Nanobody substitutions against a Micromonosporaceae peptidoglycan binding-like domain

A surface that mixes charged side chains with prolines, tyrosines and exposed backbone poses a chemical problem: a binder must cover the nonpolar parts without leaving buried polar groups unpaired. Here a nanobody faces such a site, formed by helices and loops of a peptidoglycan binding-like domain-containing protein from Micromonosporaceae. All structures and binding changes below are computational predictions, not experimental observations.

Target sequence: MVASGSVQLVGSGPASAATPTCVKSVTYQGALVPAASTNSVDCNMVRGNVSDGVARLQDTMNDCYPGTLRAVGVYPLIVDGNFGGNTQKALIEVQKVARTSADGVYGPNTRKAMLHVDPDYGDPCRRVS

Starting nanobody: QVQLQESGGGLVQPGGSLRLSCAASGSGFDYPHVGWYRQTPGNQRELVATISANGRKKYADSLKGRFTISRENAENTVYLQMNSLKPEDTAIYYCKYDLEAGPPDFGDYWGQGTQVTVSS

Folding the sequences together gives this model.
């Protein structure tokens, strides 16, 4: 057990609330960004996840990182919402070029580091906080 | 490391057509967004058209229907097909490649420009 509590509790720190899974796409700071069912952009995705959030990530990597994905032979990803091996391989390389931990897990640090698509796909990709 | 070469400009009569090309060398063609811009003397460069890596296109409203942007990955080239040209289209046309997030030494790349002149 360790779920919640502050560092100041006797004998324990706060249990961190688990970061929820991203399951959909929202507009956040002018970009399309994966989000939890609550609309929070503080969410994770990993291999094995199946959702519209995964589809958002796949489409974003295709549109913002075509050269990165082509360099490792996974361009274009099939935008099927299934976080499989090709999606994980793509994300690892995107994380490397975005200069964040390249662990193949999408989370808030990856969100902040990578580019995201504009809702008008003709406009340049952008970072969000 | 990436060099852009615009071509296809020239003198054309009103109502005529031109096809501009922007060829990239040094790295892959599939940058996230590639755009055409134009500039007349004394004015800022203005957007003409952009195309995303997935082929999604945006055009300046005043040019919609007359110009078509496309990309050809096998040739590392982005094209601007300009039809029904008017004297107002006279300008230097520049291509611009936007970068993926990458090493600090990457920057946006502009071509040198190609002159389009529409006059009788």
């Amino acid at each position: 057990m360790v779920a919640s509590g502050s560092v100041q509790l006797v004998g324990s720190g706060p249990a961190s609330a688990a970061t929820p899974t991203c399951v959909k796409s929202v507009t956040y700071q002018g970009a399309l960004v994966p989000a939890a069912s609550t609309n929070s952009v503080d969410c994770n995705m990993v291999r094995g996840n199946v959702s519209d959030g995964v589809a958002r990530l796949q489409d974003t990597m295709n549109d913002c990182y075509p050269g990165t994905l082509r360099a490792v032979g996974v361009y274009p990803l099939i935008v099927d919402g299934n976080f499989g091996g090709n999606t994980q391989k793509a994300l690892i390389e995107v994380q490397k070029v975005a200069r964040t931990s390249a662990d193949g897990v999408y989370g808030p640090n990856t969100r902040k580091a990578m580019l995201h698509v504009d809702p008008d796909y003709g406009d340049p990709c952008r970072r969000v906080s | 490391q990436v060099q852009l070469q615009e071509s296809g400009g020239g003198l054309v009569q009103p109502g005529g057509s031109l096809r501009l090309s922007c060829a990239a060398s040094g790295s892959g063609f599939d940058y996230p967004h590639v755009g055409w811009y134009r500039q007349t003397p004394g004015n800022q460069r203005e957007l003409v058209a952009t195309i995303s890596a997935n082929g999604r296109k945006k055009y300046a409203d005043s040019l919609k229907g007359r110009f078509t942007i496309s990309r050809e990955n096998a040739e590392n080239t982005v094209y601007l097909q300009m039809n029904s040209l008017k004297p107002e289209d006279t300008a230097i046309y520049y291509c611009k490649y936007d970068l993926e997030a990458g090493p600090p030494d990457f920057g946006d790349y502009w071509g040198q420009g190609t002159q389009v002149t529409v006059s009788s």

Numbering is sequential along each chain and follows no antibody scheme. Initially, binder Asp30 in CDR1 pairs with target Arg70, CDR2 engages target Asp63, Asp120 and Asp123, and CDR3 reaches target Tyr65 through Thr68. Each trial alters the best binder so far, called the reference, and is compared with it.

Trial 1, p.Asn54Ser, is expected to hurt. Binder Asn54 hydrogen-bonds to target Asp63 through both backbone and side chain, and rests against it. The variant cannot be placed reliably, perhaps because the smaller serine offers less packing surface.

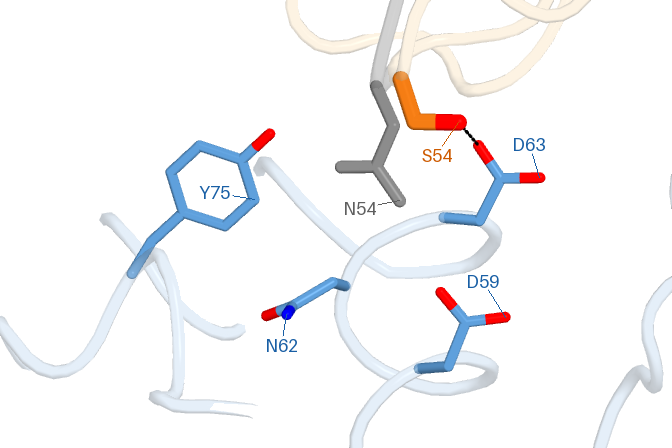
Binder p.Asn54Ser near target Asp59, Asn62, Asp63 and Tyr75, with the old side chain gray, the new one orange and target residues blue. These views use one predicted model apiece and draw its polar contacts as dashes; the text goes by what most predictions agree on, which may be fewer bonds.

In trial 2, p.Asp30Gly + p.Gly102Leu gives a poorer predicted binder. Glycine removes the side chain that meets target Pro66 and Arg70, while leucine adds bulk where the binder only grazes target Val97. No dependable complex emerges, and either substitution could be responsible.

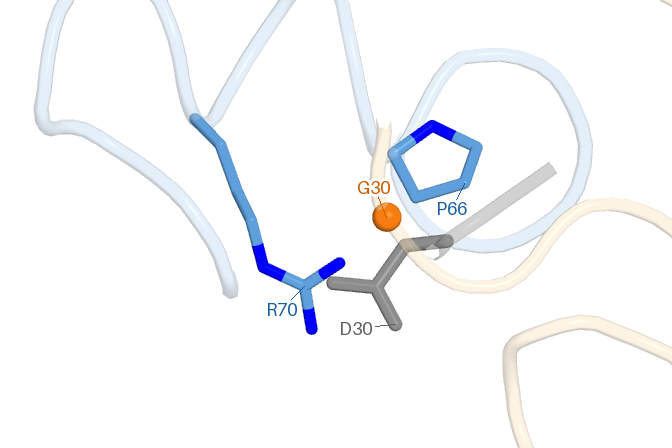
Binder p.Asp30Gly beside target Pro66 and Arg70.

Trial 3, p.Asn54Lys + p.Gly102Tyr, is predicted to be harmful. Lysine could in principle pair with target Asp63, but it replaces a compact hydrogen-bonding partner, and tyrosine puts a ring near target Val97. The binding geometry is uncertain, and the two effects cannot be separated.

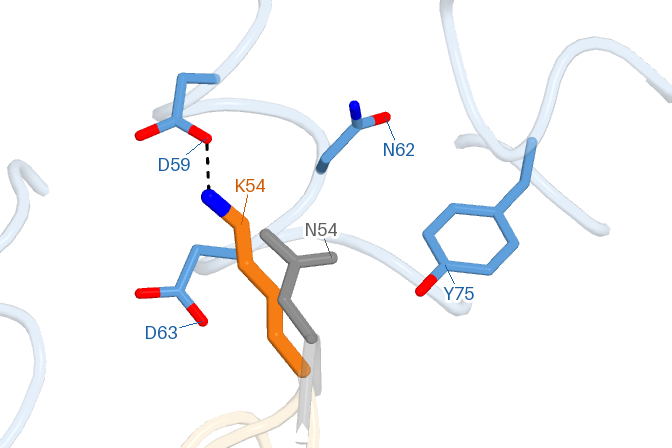
Binder p.Asn54Lys with target Asp59, Asn62, Asp63 and Tyr75.

The substitution in trial 4, p.Tyr31Ile, is expected to hurt. Binder Tyr31 in CDR1 has no persistent contact with the target, yet the variant lacks a reliable pose. The contacts do not explain this result.

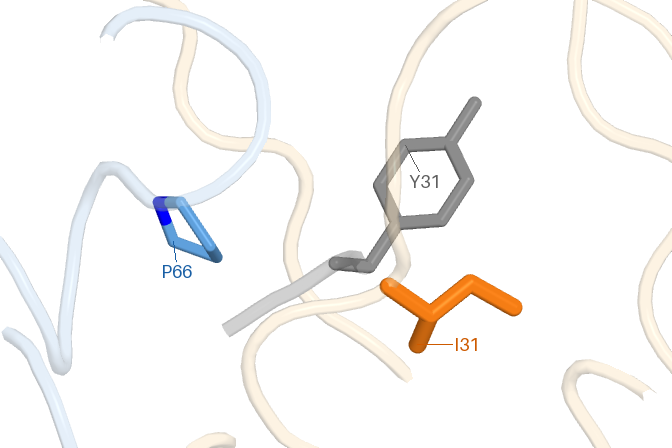
Binder p.Tyr31Ile near target Pro66.

Trial 5 introduces p.Gly102Ala and yields a poorer predicted binder. Binder Gly102 only brushes target Val97, but one added methyl group leaves the placement unresolved. Together with the leucine and tyrosine variants, this suggests that CDR3 needs glycine's small size or backbone freedom here.

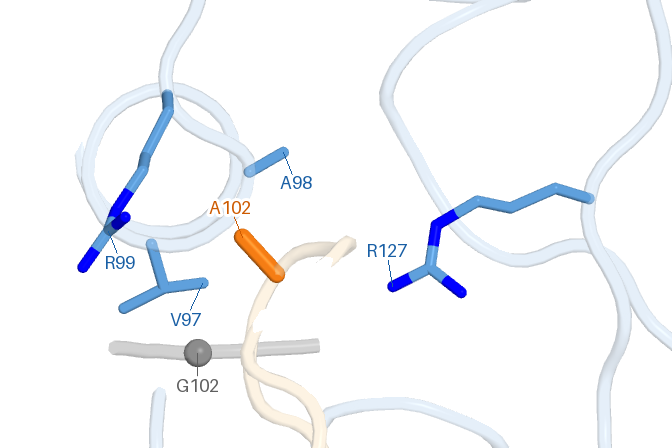
Binder p.Gly102Ala with target Val97, Ala98, Arg99 and Arg127.

Trial 6, p.Pro32Thr + p.His33Phe + p.Arg56Lys + p.Phe106Tyr, is expected to help and becomes the reference. The binder shifts, and where its Arg56 lay against target Tyr121, Lys56 forms salt bridges with target Asp59 and Asp63. Binder Thr32 keeps the contacts with target Cys64 and Pro66 and adds Cys125, while binder Phe33 meets target Asp63, Pro124 and Cys125. Binder Tyr106 has no stable partner, and CDR3 loses some packing elsewhere. An amine beside two carboxylates is a plausible gain, although no substitution is tested alone.

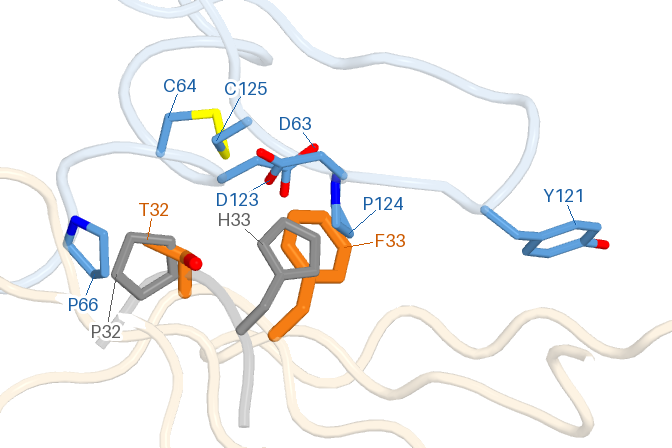
Binder p.Pro32Thr + p.His33Phe among target Asp63, Cys64, Pro66, Pro124 and Cys125.

In trial 7, p.Tyr31Ile is predicted to be helpful and is carried forward. Both side chains merely skim target Pro66, and binder Thr32 loses its contact with target Cys125, so the contacts offer no reason for the gain. The contrast with trial 4 shows that a substitution's predicted effect can reverse when the surrounding sequence changes.

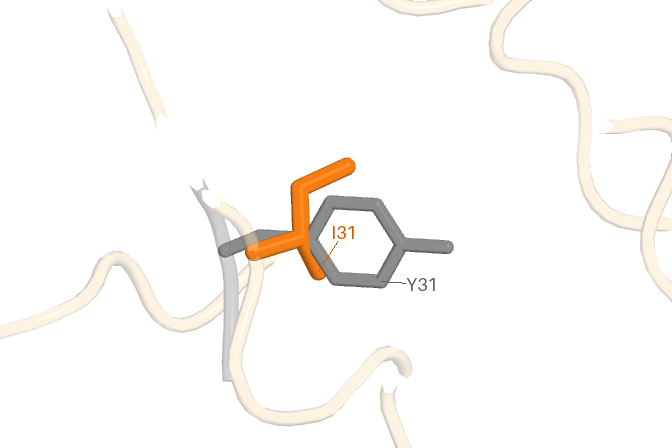
Binder p.Tyr31Ile, with no target residue close enough to draw.

Trial 8 combines p.Asp30Gln + p.Phe33Arg and produces a poorer predicted binder. Binder Gln30 reduces the salt bridge with target Arg70 to a hydrogen bond. In a shifted pose, binder Arg33 exchanges the ring's packing against target Asp63, Val117 and Cys125 for contacts along Gly122 through Pro124, including a hydrogen bond to the backbone. CDR2 gains hydrogen bonds to target Asp63, but these apparently do not offset the loss of the charge pair, the ring or both.

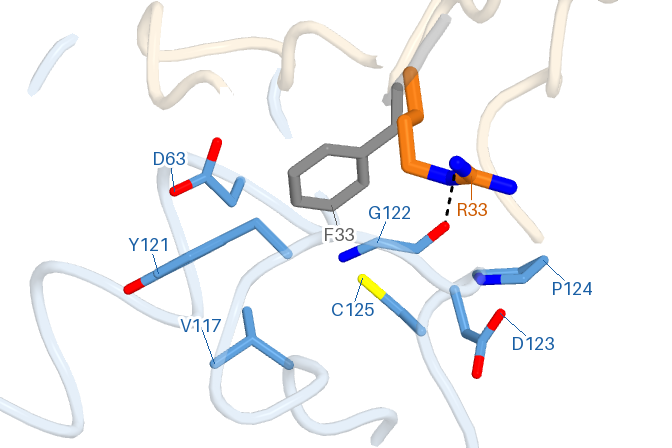
Binder p.Phe33Arg with target Asp63, Val117 and Tyr121 through Cys125.

With p.Asn54Thr + p.Pro104Gly, trial 9 gives a better predicted binder, and both substitutions are kept. Binder Asn54 has only a backbone hydrogen bond to target Tyr75 at this stage. Its replacement fits against target Asn62 and Asp63 and bonds to Asp63 through backbone and hydroxyl. Binder Gly104 makes a backbone hydrogen bond to target Thr68, where proline had no lasting contact. Threonine's methyl group may supply packing that serine lacks, but the background differs from trial 1 and the glycine may contribute.

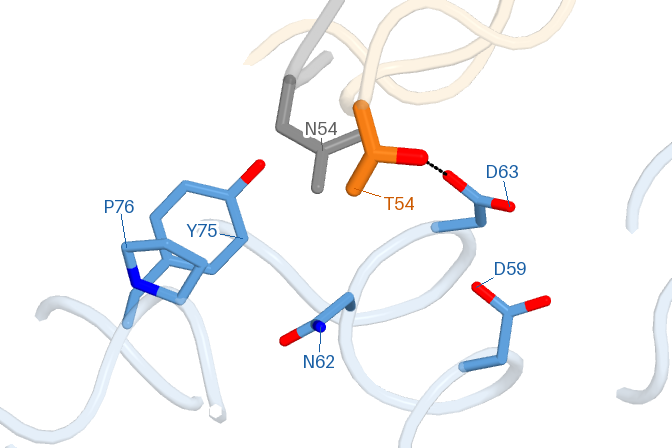
Binder p.Asn54Thr near target Asn62, Asp63 and Tyr75.

Trial 10, p.Pro103Lys + p.Gly104Ile, is expected to hurt. Both CDR3 positions lose their contacts with target Thr68, and binder Tyr106 lets go of target Cys64. The proline and glycine probably support a loop shape that the replacements disfavor.

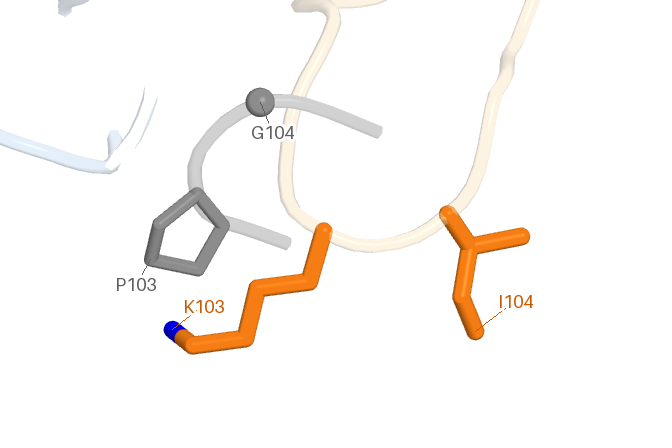
Binder p.Pro103Lys + p.Gly104Ile, with the old binder laid onto the new pose and no target residue near enough to draw.

In trial 11, p.Gly28Ile + p.Ser52Thr is predicted to be helpful and sets the new reference. Binder Thr52 retains serine's hydrogen bond to target Asp63 and adds packing against target Tyr121. Binder Ile28 finds no consistent partner, but the pose moves: binder Phe29 settles on target Gly67 and Thr68, and binder Asp30 bonds to the backbone of that glycine. Some packing is lost elsewhere, and the benefit could come from either substitution.

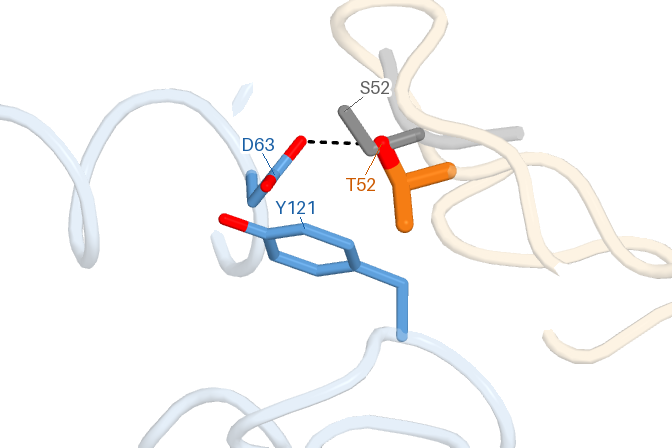
Binder p.Ser52Thr with target Asp63 and Tyr121.

Trial 12, p.Lys58Tyr, makes a poorer predicted binder. Binder Lys58 runs along target Asp120 through Gly122 and forms a salt bridge with Asp120. Tyrosine instead lies against target Val117 and Pro119, and the binder shifts, breaking CDR1 contacts with target Gly67 and Thr68. Nonpolar packing seems an inadequate replacement for the charge pair.

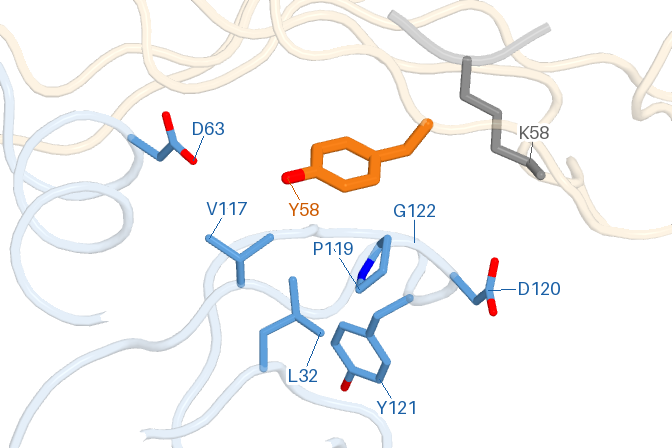
Binder p.Lys58Tyr near target Val117, Pro119, Asp120, Tyr121 and Gly122.

For trial 13, p.Asp30Ile + p.Glu100His is predicted to be very harmful. Isoleucine cannot reproduce the polar bonds from binder Asp30 to target Arg70 and Gly67, whereas binder Glu100 has only a marginal contact with target Thr68 to lose. This points toward position 30, though the double variant has no trustworthy pose to confirm it.

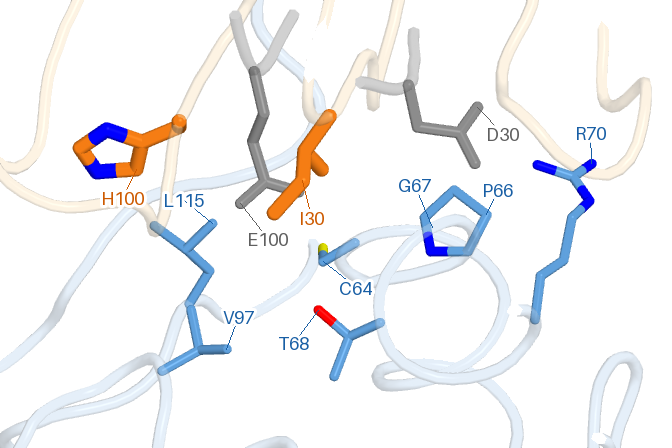
Binder p.Asp30Ile + p.Glu100His with target Pro66, Gly67, Thr68 and Arg70.

Trial 14, p.Asp30Asn, is expected to hurt severely. Binder Asn30 still touches target Pro66 but loses the salt bridge to Arg70 and the bond to the Gly67 backbone. The pose shifts, and binder Phe29 and Phe33 lose packing. Because asparagine is nearly the size of aspartate, the carboxylate is probably what matters, consistent with the glycine, glutamine and isoleucine variants.

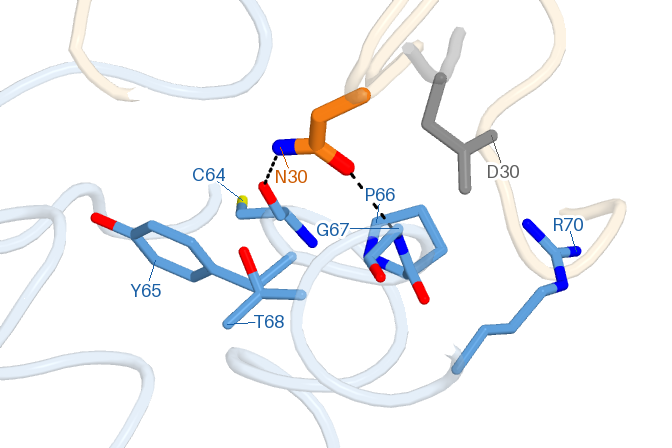
Binder p.Asp30Asn beside target Pro66, Gly67, Thr68 and Arg70.

In trial 15, p.Lys56Phe yields a far poorer predicted binder. Binder Lys56 bridges target Asp59 and Asp63 while leaning on target Tyr121, and the variant cannot be positioned with confidence. A neutral ring presumably leaves these neighboring acids without their countercharge.

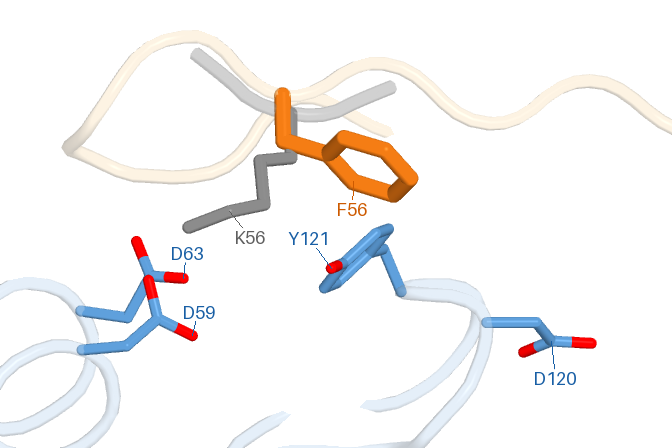
Binder p.Lys56Phe, laid onto the earlier design's pose, with target Asp59, Asp63, Asp120 and Tyr121.

The best design overall comes from trial 11 and carries p.Gly28Ile + p.Tyr31Ile + p.Pro32Thr + p.His33Phe + p.Ser52Thr + p.Asn54Thr + p.Arg56Lys + p.Pro104Gly + p.Phe106Tyr. It is a far better predicted binder than the starting nanobody, with a confidently modelled interface.

Final nanobody: QVQLQESGGGLVQPGGSLRLSCAASGSIFDITFVGWYRQTPGNQRELVATITATGKKKYADSLKGRFTISRENAENTVYLQMNSLKPEDTAIYYCKYDLEAGPGDYGDYWGQGTQVTVSS

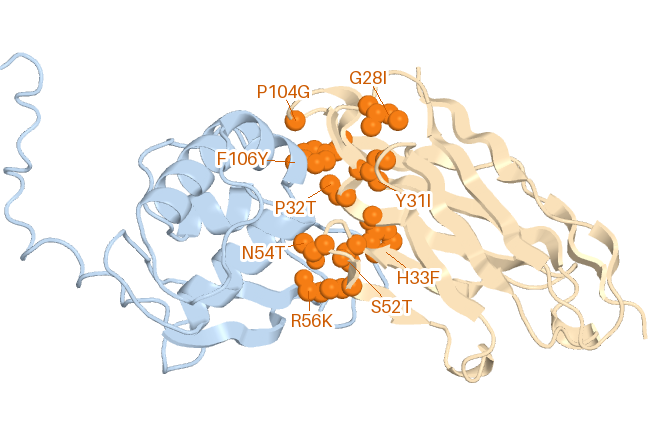
The whole final complex, with the target pale blue, the binder pale orange and side chains that differ from the start as orange spheres.

For this target, the predictions favor matched charges in CDR1 and CDR2. Single substitutions support binder Asp30 opposite target Arg70, binder Lys56 opposite target Asp59 and Asp63, and, with a smaller effect, binder Lys58 opposite target Asp120. Less directly, combined substitutions favor threonines at binder positions 52 and 54, which both pack and hydrogen-bond around target Asp63, and phenylalanine at binder position 33 against target Gly122 through Pro124. In CDR3, the predictions favor retaining binder Gly102, Pro103 and Gly104. They argue against adding bulk to that stretch and, above all, against neutralizing binder position 30 or exchanging either interface lysine for an aromatic ring.